How does a protein grip a surface that mixes opposite charges with greasy side chains? The largely helical site considered here, on an abortive phage resistance protein from Cyanophyceae, sets glutamates and arginines among leucines, an isoleucine and small polar residues, so a group that suits one neighbor may disturb the next. The binder is a nanobody, numbered sequentially along its chain rather than by an antibody scheme. All structures and outcomes below are a model's predictions, plausible but untested by experiment.

Target sequence: MNKKKSSIKNKKEITNRGYSDRNNTVERRGETRKRLLIVCEGQETEPNYFNSLYKNLNKIHLYIQVKGAGRVTLSLVEKAIELKNEDGEYNEVWCVFDRDFKSENNNQQNFNRAIALALKENIRLAISNDAFELWYLLHYEYYTSATHRNNLSQKLEERLGKKYEKNLDLYEQYLKQRQQTAIKNAENLWKDTSSDTTKAIYFDKQHPENFPEITDQLIHEFTRKHNINPSTTVYSLVQRLIYLSEND

Starting nanobody: QVQLQESGGGLVQAGGSLRLSCAASERIDDFYSIGWFRQGPGKEREFAAAIRMKIKIAYYADSVKGRFTISRDNDKNTVYLQMNSLKPDDTAVYYCAAIKSPDSPDYDDPGSYDYWGQGTQVTVSS

This is the structural model for those sequences.
């Protein structure tokens, strides 16, 4: 399976030496898959999860690349822009990170700046308050209580029946068969915490290409919703991956 | 050793324009970010503009957004600050500053900047 739209220039073995032209055009010869980049705060948990999810998807229509960046908020979005610029043409870029008020690099100002930059640069966000482990817990139960991430890890261990460690690959044995439950639980949790004004910010399965016009009001509402504990929009990224894997 | 040299300051009437230059002793592509700060009479040093060199994203203080433009010229190893629609409140010493470290998210914190120029005076008369 092939590559994305190529760069605009270069012809091989013509009068001009030292370059190739095979990647210049929008013509989709040889590469018909959507290319999606996922840039994650964590270097172990999120990459392991998304790579395992991808192994279980049909790869005819979708290619993903997952990068654990070890950065949060504005710094993560800046890294995603760097990767987007270096690696040719991705059709979509997503950043995945936690909302954590106590972290110096996750303060309200940097969080607001990350959201504003991401939306301006057409980078989508999957954000979990208080931690990505909320997404894992929602595979097992509908959880609505505000809590600290240590408590999330504790509850997750009870449901797994084993000690939770960030480097574990949980997808095949524990998460795969519960994925639709997790999507439903996270979606219901997200809807329960807000008005419908932000309803179309993320992937809407019913309107898969509908993206709202970016305004200061939208950025403000988006920021406010992600300050609500518990919440996660990781389900929206998962739904998008499933959708793209099943559709051209 | 990194050196930054500002130029282009001076006296200008309100509504006028100036372009400041910051010449670097090293290639500007070797920096994570280059920016401009300013200090008005009796005021704290404040952020004006910065550019992330690799991704070419520019950031502006709200007070200058829409009026100032930061840009770069790799051939001249120089970063510019084009200042339009100048107001008396823009009167300040303007400093060029640079970050070598890629890990700082705070483009508007003077403490994040490793290197500083000597400053150039901009005076805007009414």
């Amino acid at each position: 399976m092939n590559k994305k739209k190529s760069s605009i220039k270069n012809k091989k073995e013509i009068t001009n030496r030292g370059y190739s032209d095979r990647n210049n055009t929008v013509e989709r010869r040889g590469e018909t898959r959507k290319r999606l980049l996922i840039v994650c705060e964590g270097q172990e948990t999120e990459p392991n999860y998304f790579n395992s999810l991808y192994k279980n998807l049909n790869k005819i229509h979708l290619y993903i690349q997952v990068k654990g960046a070890g950065r949060v908020t504005l710094s993560l979005v800046e890294k995603a822009i760097e990767l987007k610029n270096e690696d040719g043409e991705y059709n979509e870029v997503w950043c995945v990170f936690d909302r954590d008020f106590k972290s110096e690099n996750n303060n309200q100002q940097n969080f607001n700046r990350a959201i504003a930059l991401a939306l301006k640069e057409n980078i989508r966000l999957a954000i979990s308050n208080d931690a990505f482990e909320l997404w894992y817990l929602l595979h097992y139960e509908y959880y609505t209580s505000a809590t600290h991430r240590n408590n999330l890890s504790q509850k997750l261990e009870e449901r797994l029946g084993k000690k939770y460690e960030k480097n574990l690959d949980l997808y095949e044995q524990y998460l795969k068969q519960r994925q639709q439950t997790a999507i439903k639980n996270a979606e219901n949790l997200w809807k329960d915490t807000s008005s419908d004004t932000t309803k179309a910010i993320y992937f809407d399965k019913q309107h898969p290409e509908n993206f709202p016009e970016i305004t200061d009001q939208l950025i403000h509402e988006f920021t406010r919703k992600h300050n609500i504990n518990p919440s996660t929009t990781v389900y929206s990224l998962v739904q998008r991956l499933i959708y793209l894997s099943e559709n051209d | 050793q990194v050196q930054l040299q500002e130029s282009g300051g001076g006296l200008v009437q309100a509504g006028g324009s100036l372009r400041l230059s910051c010449a670097a002793s090293e290639r500007i592509d070797d920096f994570y970010s280059i920016g401009w700060f300013r200090q008005g009479p009796g005021k704290e040093r404040e952020f004006a503009a910065a550019i992330r060199m690799k991704i070419k994203i520019a950031y502006y203080a709200d007070s200058v957004k829409g009026r100032f433009t930061i840009s770069r010229d790799n051939d001249k190893n120089t970063v510019y600050l084009q200042m339009n629609s100048l107001k008396p409140d823009d009167t300040a010493v303007y400093y060029c500053a640079a970050i070598k470290s890629p890990d700082s998210p705070d483009y508007d914190d003077p403490g994040s900047y490793d290197y500083w120029g000597q400053g150039t005076q901009v005076t805007v008369s009414s």

At the outset, the binder's Y32 in CDR1 and Y59 in CDR2 hydrogen-bond to the target's E78. Also in CDR2, R52 and K54 pair with target glutamates, while I55 and I57 make nonpolar contacts. CDR3 reaches the target's L74, N110 and R113. Each trial mutates the parent sequence, meaning the best design so far, and is compared with it.

Is the D103N+Y113W variant expected to keep, gain or lose binding? It is likely to gain. Neither the old nor the new residue at CDR3 position 113 touches the target steadily, and N103 only grazes the target's G70 and R71, where D103 had no lasting contact. Elsewhere, the binder's R52 gains a salt bridge to the target's E82 but nears the like-charged R71, and Y59 replaces Y107 against the target's R113. The benefit may be indirect, as the mutated residues' contacts explain little. Both mutations enter the parent sequence.

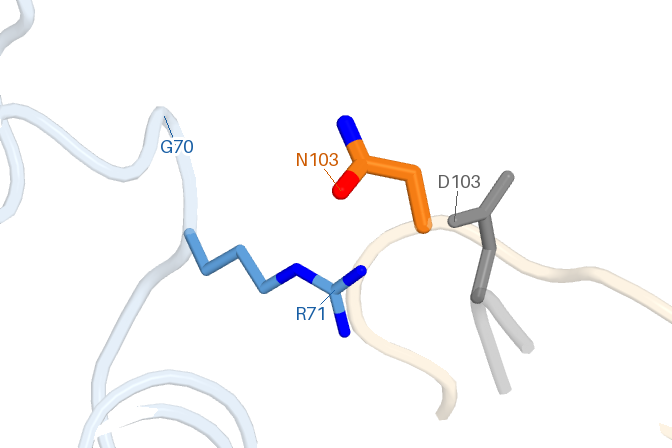
D103N near the target's G70 and R71, with the old side chain gray, the new one orange and target residues blue. The close-ups each come from a single predicted structure, whose polar contacts are dashed; the discussion ignores those that don't recur across predictions.

What is the predicted binding outcome of I55F+Y107N? A large reduction, with no reliable placement of the binder. In the parent sequence, I55 rests against the target's E78, I81 and E82, while Y107 lies on L74 and hydrogen-bonds to E78. Phenylalanine may be too bulky for the first spot, or asparagine too short and polar for the second. Neither is kept.

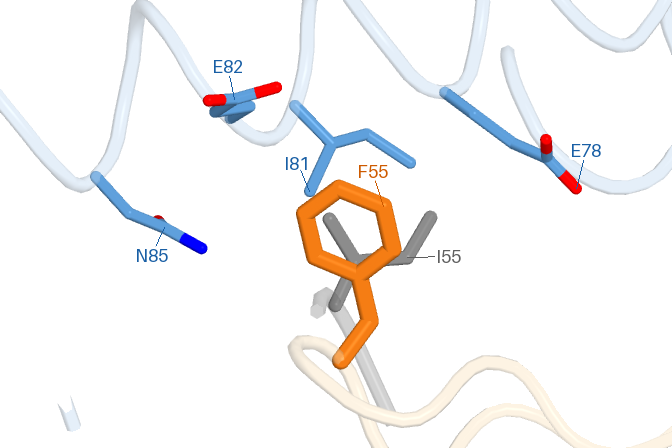
I55F with the target's E78, I81, E82 and N85.

True or false: I55S+S104D is predicted to weaken binding. True, and severely. The small, polar S55 loses the isoleucine's hold on the target's E78, I81 and E82, and the binder's R52 loses its bridge to E82. In CDR3, D104 keeps the serine's hydrogen bond to the target's S75 and adds contact with V72. Lost nonpolar packing is a plausible cause, though the added charge could contribute. The parent sequence stands.

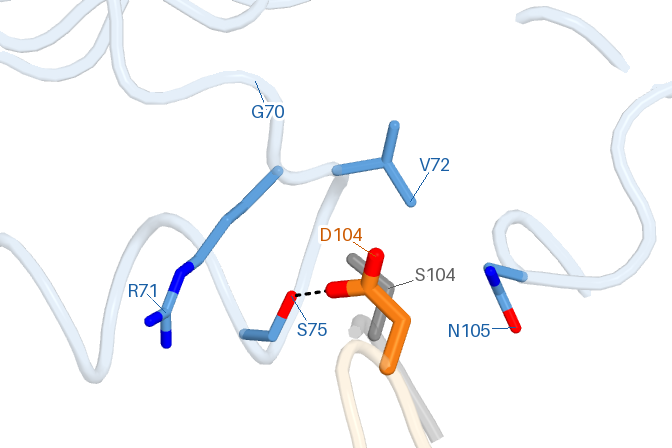
S104D with the target's G70, R71, V72, S75 and N105.

Is any binding penalty expected from R52V+P105T? None; the model predicts a bonus. V52 gives up salt bridges to the target's E78 and E82 and merely brushes E78, but it also removes a positive charge from beside R71. In CDR3, where proline only skimmed the target's N110, T105 sits against S75 and hydrogen-bonds to its backbone. The binder's Y32 and P102 also settle against E78 and R71, respectively. Relieved repulsion and the new hydroxyl may together outweigh the lost bridges. Both mutations are carried forward.

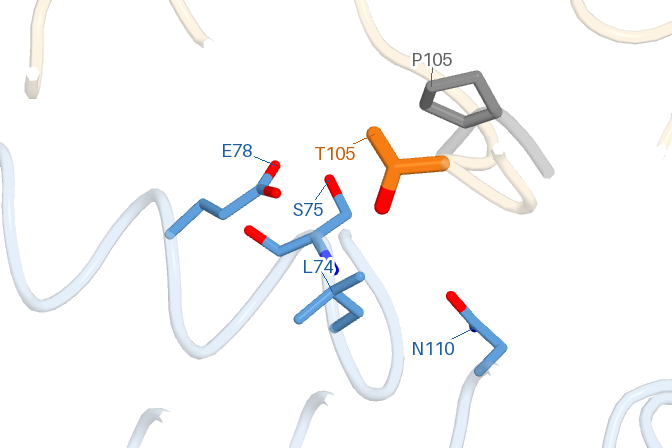
P105T with the target's L74, S75, E78 and N110.

Does T105Y+D108H do anything to predicted binding? Yes, it weakens it. Y105 trades the bond to the target's S75 backbone for bonds to E78 and N110. H108 still hydrogen-bonds to the target's R113 but lacks the aspartate's salt bridge, which the binder's D106 takes up. Meanwhile, I57 leaves the target's L117, Y107 displaces Y59 on R113, and Y107 loses its bond to E78. The larger side chains seem to gain contacts at their neighbors' expense, and both are dropped.

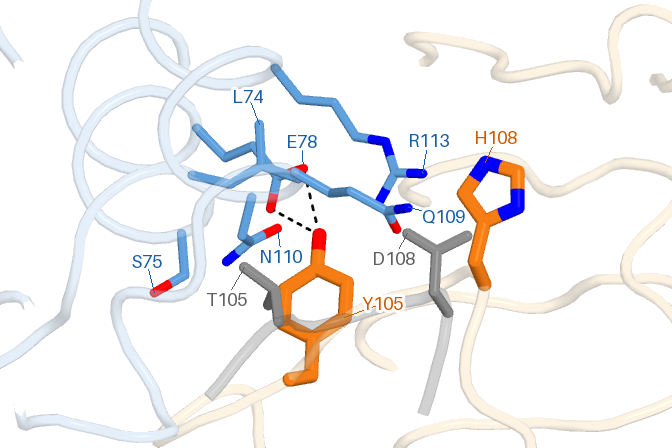
T105Y+D108H with the target's L74, S75, E78, Q109, N110 and R113.

How does Y59R+D106S compare with the parent sequence? It probably binds far less well, and the model finds no trustworthy arrangement for the complex. D106 in CDR3 had only glancing contact with the target's N107 and N110, whereas Y59 lay against L74 and R113 and hydrogen-bonded to E78. Arginine would replace that ring with a positive charge near R113, making it the likelier, though unproven, culprit. The pair is discarded.

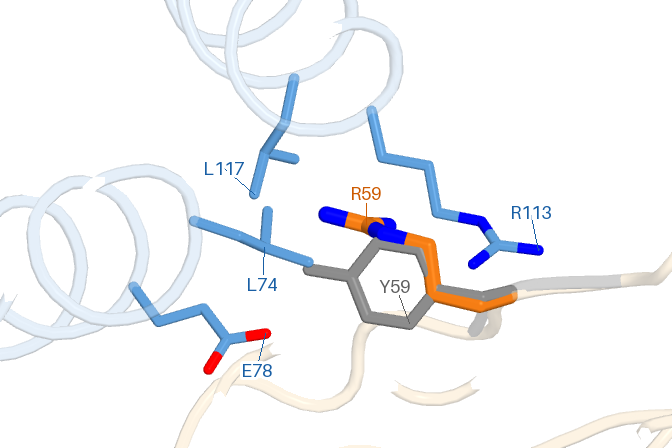
Y59R, laid onto the earlier design's pose, with the target's L74, E78, R113 and L117.

Should Y32Q+Y59F keep, gain or lose binding? It is likely to lose. Q32 still hydrogen-bonds to the target's E78 but lacks the tyrosine's packing there and its bond to R71. F59 stays against L74 and R113 and reaches L117, yet has no hydroxyl for E78. The binder's K54 also loses its bridge to the target's E86, and T105 its bond to S75. Tyrosine's combination of ring and hydroxyl appears useful at one or both positions, and both tyrosines stay.

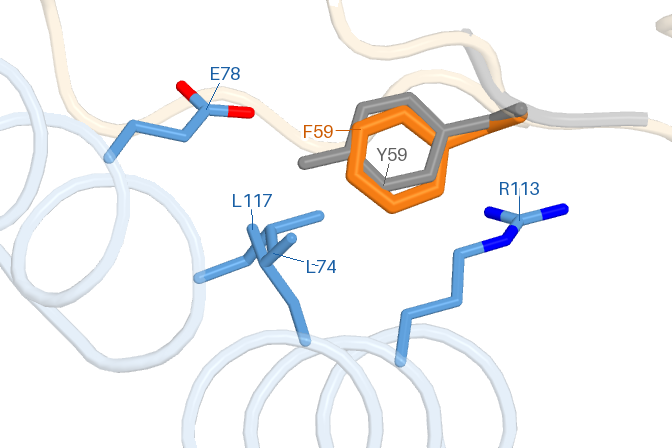
Y59F with the target's L74, E78, R113 and L117.

What binding outcome is predicted for V52T+T105S? An improvement. T52, like valine, hardly meets the target's E78. S105 lies against the target's L74 and S75, hydrogen-bonds to E78, and bonds to N110 through backbone, while the binder's N103 gains a backbone hydrogen bond to S75. Shedding a methyl group may let CDR3 sit closer, reaching partners that tyrosine reached without its bulk, although T52 could share the credit. This becomes the parent sequence.

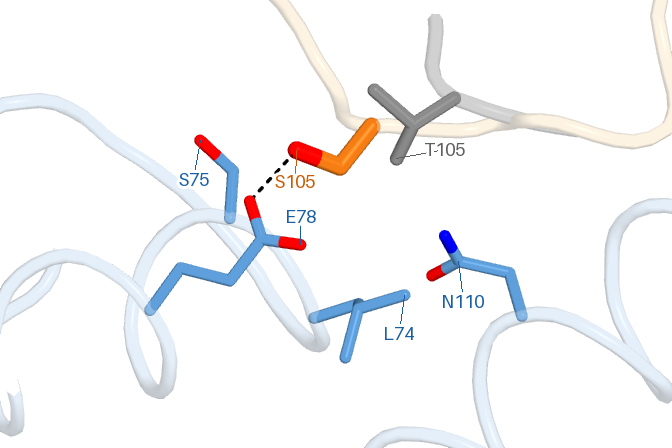
T105S with the target's L74, S75, E78 and N110.

True or false: Y32I+P102A makes a weaker binder in the model. True. Neither replacement holds steady contact with the target, so Y32's bonds to R71 and E78 vanish, along with the contact between CDR3's P102 and R71. The binder's K54 gains a salt bridge to the target's E82, apparently too little compensation for letting go of R71. Both mutations are set aside.

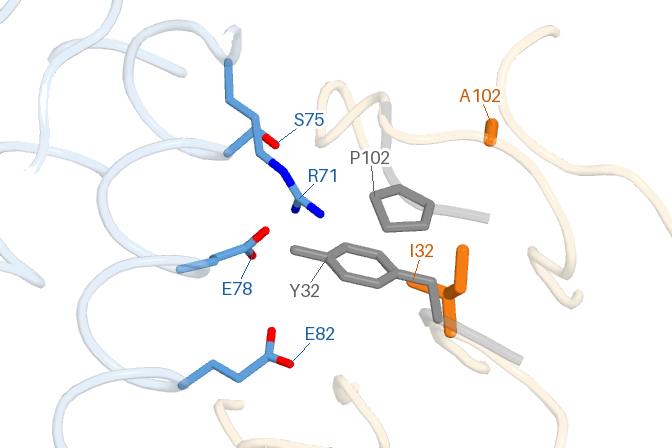
Y32I+P102A with the target's R71, S75, E78 and E82.

Does K54N+P102E carry a predicted binding penalty? Yes, it does. N54 hydrogen-bonds to the target's E82 but loses the lysine's salt bridge to E86. E102 stays against R71 and forms salt bridges with the target's R71 and K79, yet comes near the negative E82. That repulsion, the lost lysine or the loss of proline's stiffness could outweigh the new charge pairs. The parent sequence is unchanged.

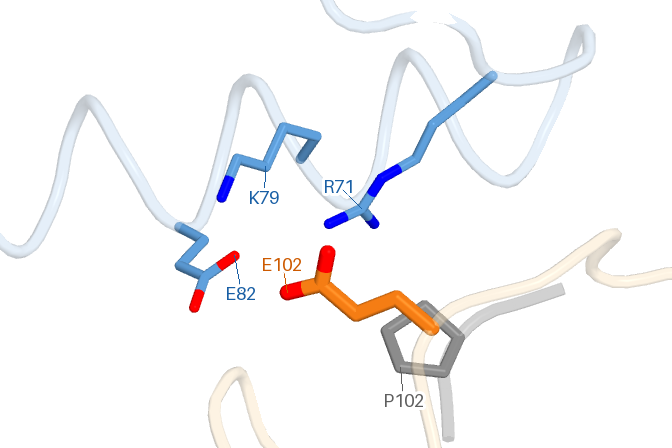
P102E with the target's R71, K79 and E82.

Is I57M+S105P expected to affect binding at all? Yes, it should weaken it. M57 extends the isoleucine's contact with the target's L117 to I81 and E121. Proline, however, has neither a hydroxyl nor a backbone NH, and position 105 loses its bonds to E78 and N110 as the binder's N103 loses its bond to S75. Undoing this network probably costs more than any benefit from methionine. Neither mutation is retained.

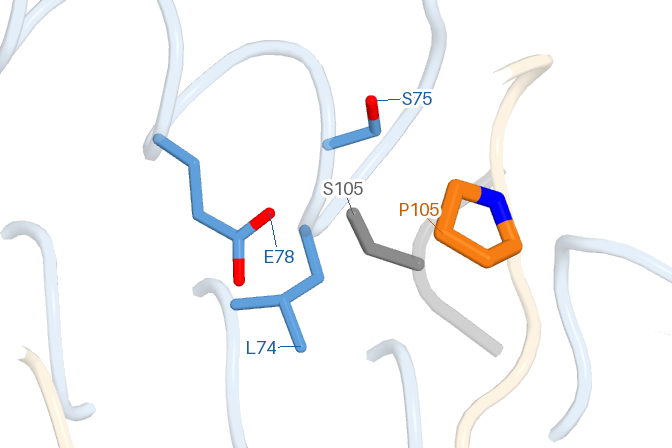
S105P with the target's L74, S75 and E78.

How does I57F+D108S fare against the parent sequence? It probably underperforms. F57 meets the target's L117 just as isoleucine does, with no new partner. S108 hydrogen-bonds to the target's Q109 and R113 but forfeits the salt bridge, and the binder's P102 and N103 lose their holds on R71 and S75. A neutral hydroxyl seems a poor substitute for the carboxylate, though the bulkier ring may also shift the binder. Both are left behind.

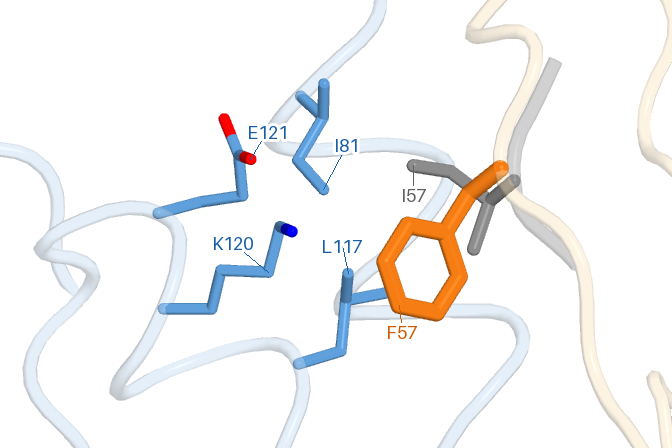
I57F with the target's I81, L117, K120 and E121.

Will I55P+S105D keep, gain or lose binding? It is likely to lose a great deal. P55 touches the same target residues as isoleucine. D105 bonds to the backbone of the target's L74 and S75, retains the N110 link and reaches V72, but no longer bonds to E78, and the binder's N103 lets go of S75. These contacts hardly explain so large a drop; proline may strain CDR2, or a carboxylate near E78 may be costly. The parent sequence remains.

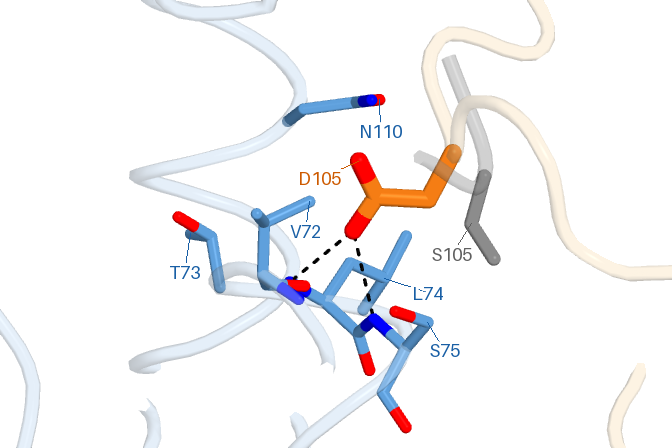
S105D, with the old binder laid onto the new pose, beside the target's V72, T73, L74, S75 and N110.

What does the model predict for binding with D106E+D108T? A large reduction. The longer E106 turns a faint contact with the target's N110 into a firm one and hydrogen-bonds to the target's N107. T108, however, scarcely reaches Q109 and R113, losing the salt bridge, and the binder's Y59 also leaves R113. Every variant lacking D108 is predicted to bind worse, suggesting that this charge pair matters, though each carries a second mutation. Neither change is adopted.

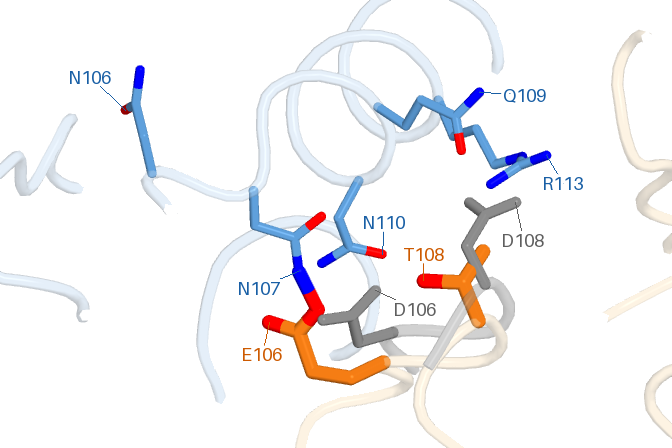
D106E+D108T with the target's N106, N107, Q109, N110 and R113.

The best design overall is therefore the one from the eighth trial, which differs from the start by R52T+D103N+P105S+Y113W. It has a confidently modelled interface and is predicted to bind far better than the starting nanobody.

Final nanobody: QVQLQESGGGLVQAGGSLRLSCAASERIDDFYSIGWFRQGPGKEREFAAAITMKIKIAYYADSVKGRFTISRDNDKNTVYLQMNSLKPDDTAVYYCAAIKSPNSSDYDDPGSWDYWGQGTQVTVSS

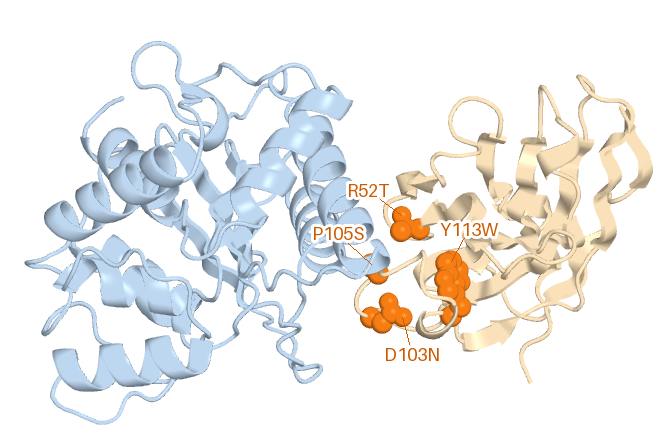
The final complex, with the target pale blue, the binder pale orange and side chains that differ from the start as orange spheres.

What, then, does this target want? Because mutations come in pairs, individual preferences are inferences. The predictions favor surrounding the target's E78 with hydroxyls from the binder's Y32, Y59, S105 and Y107, with the tyrosine rings also covering nearby surface, including L74. They favor isoleucine at binder position 55 against the target's I81 and at 57 against L117, and proline at 102 against R71. Charge appears best placed at the flanks, with the binder's K54 facing E86 and D108 facing R113, which the framework's F47 also touches.

The predictions also favor a compact neutral residue at binder position 52 and a small hydroxyl-bearing one at 105. They argue against replacing I55, Y32, Y59 or D108, against proline, tyrosine or aspartate at 105, and against chasing salt bridges that bring like charges together, as at 52 and 102.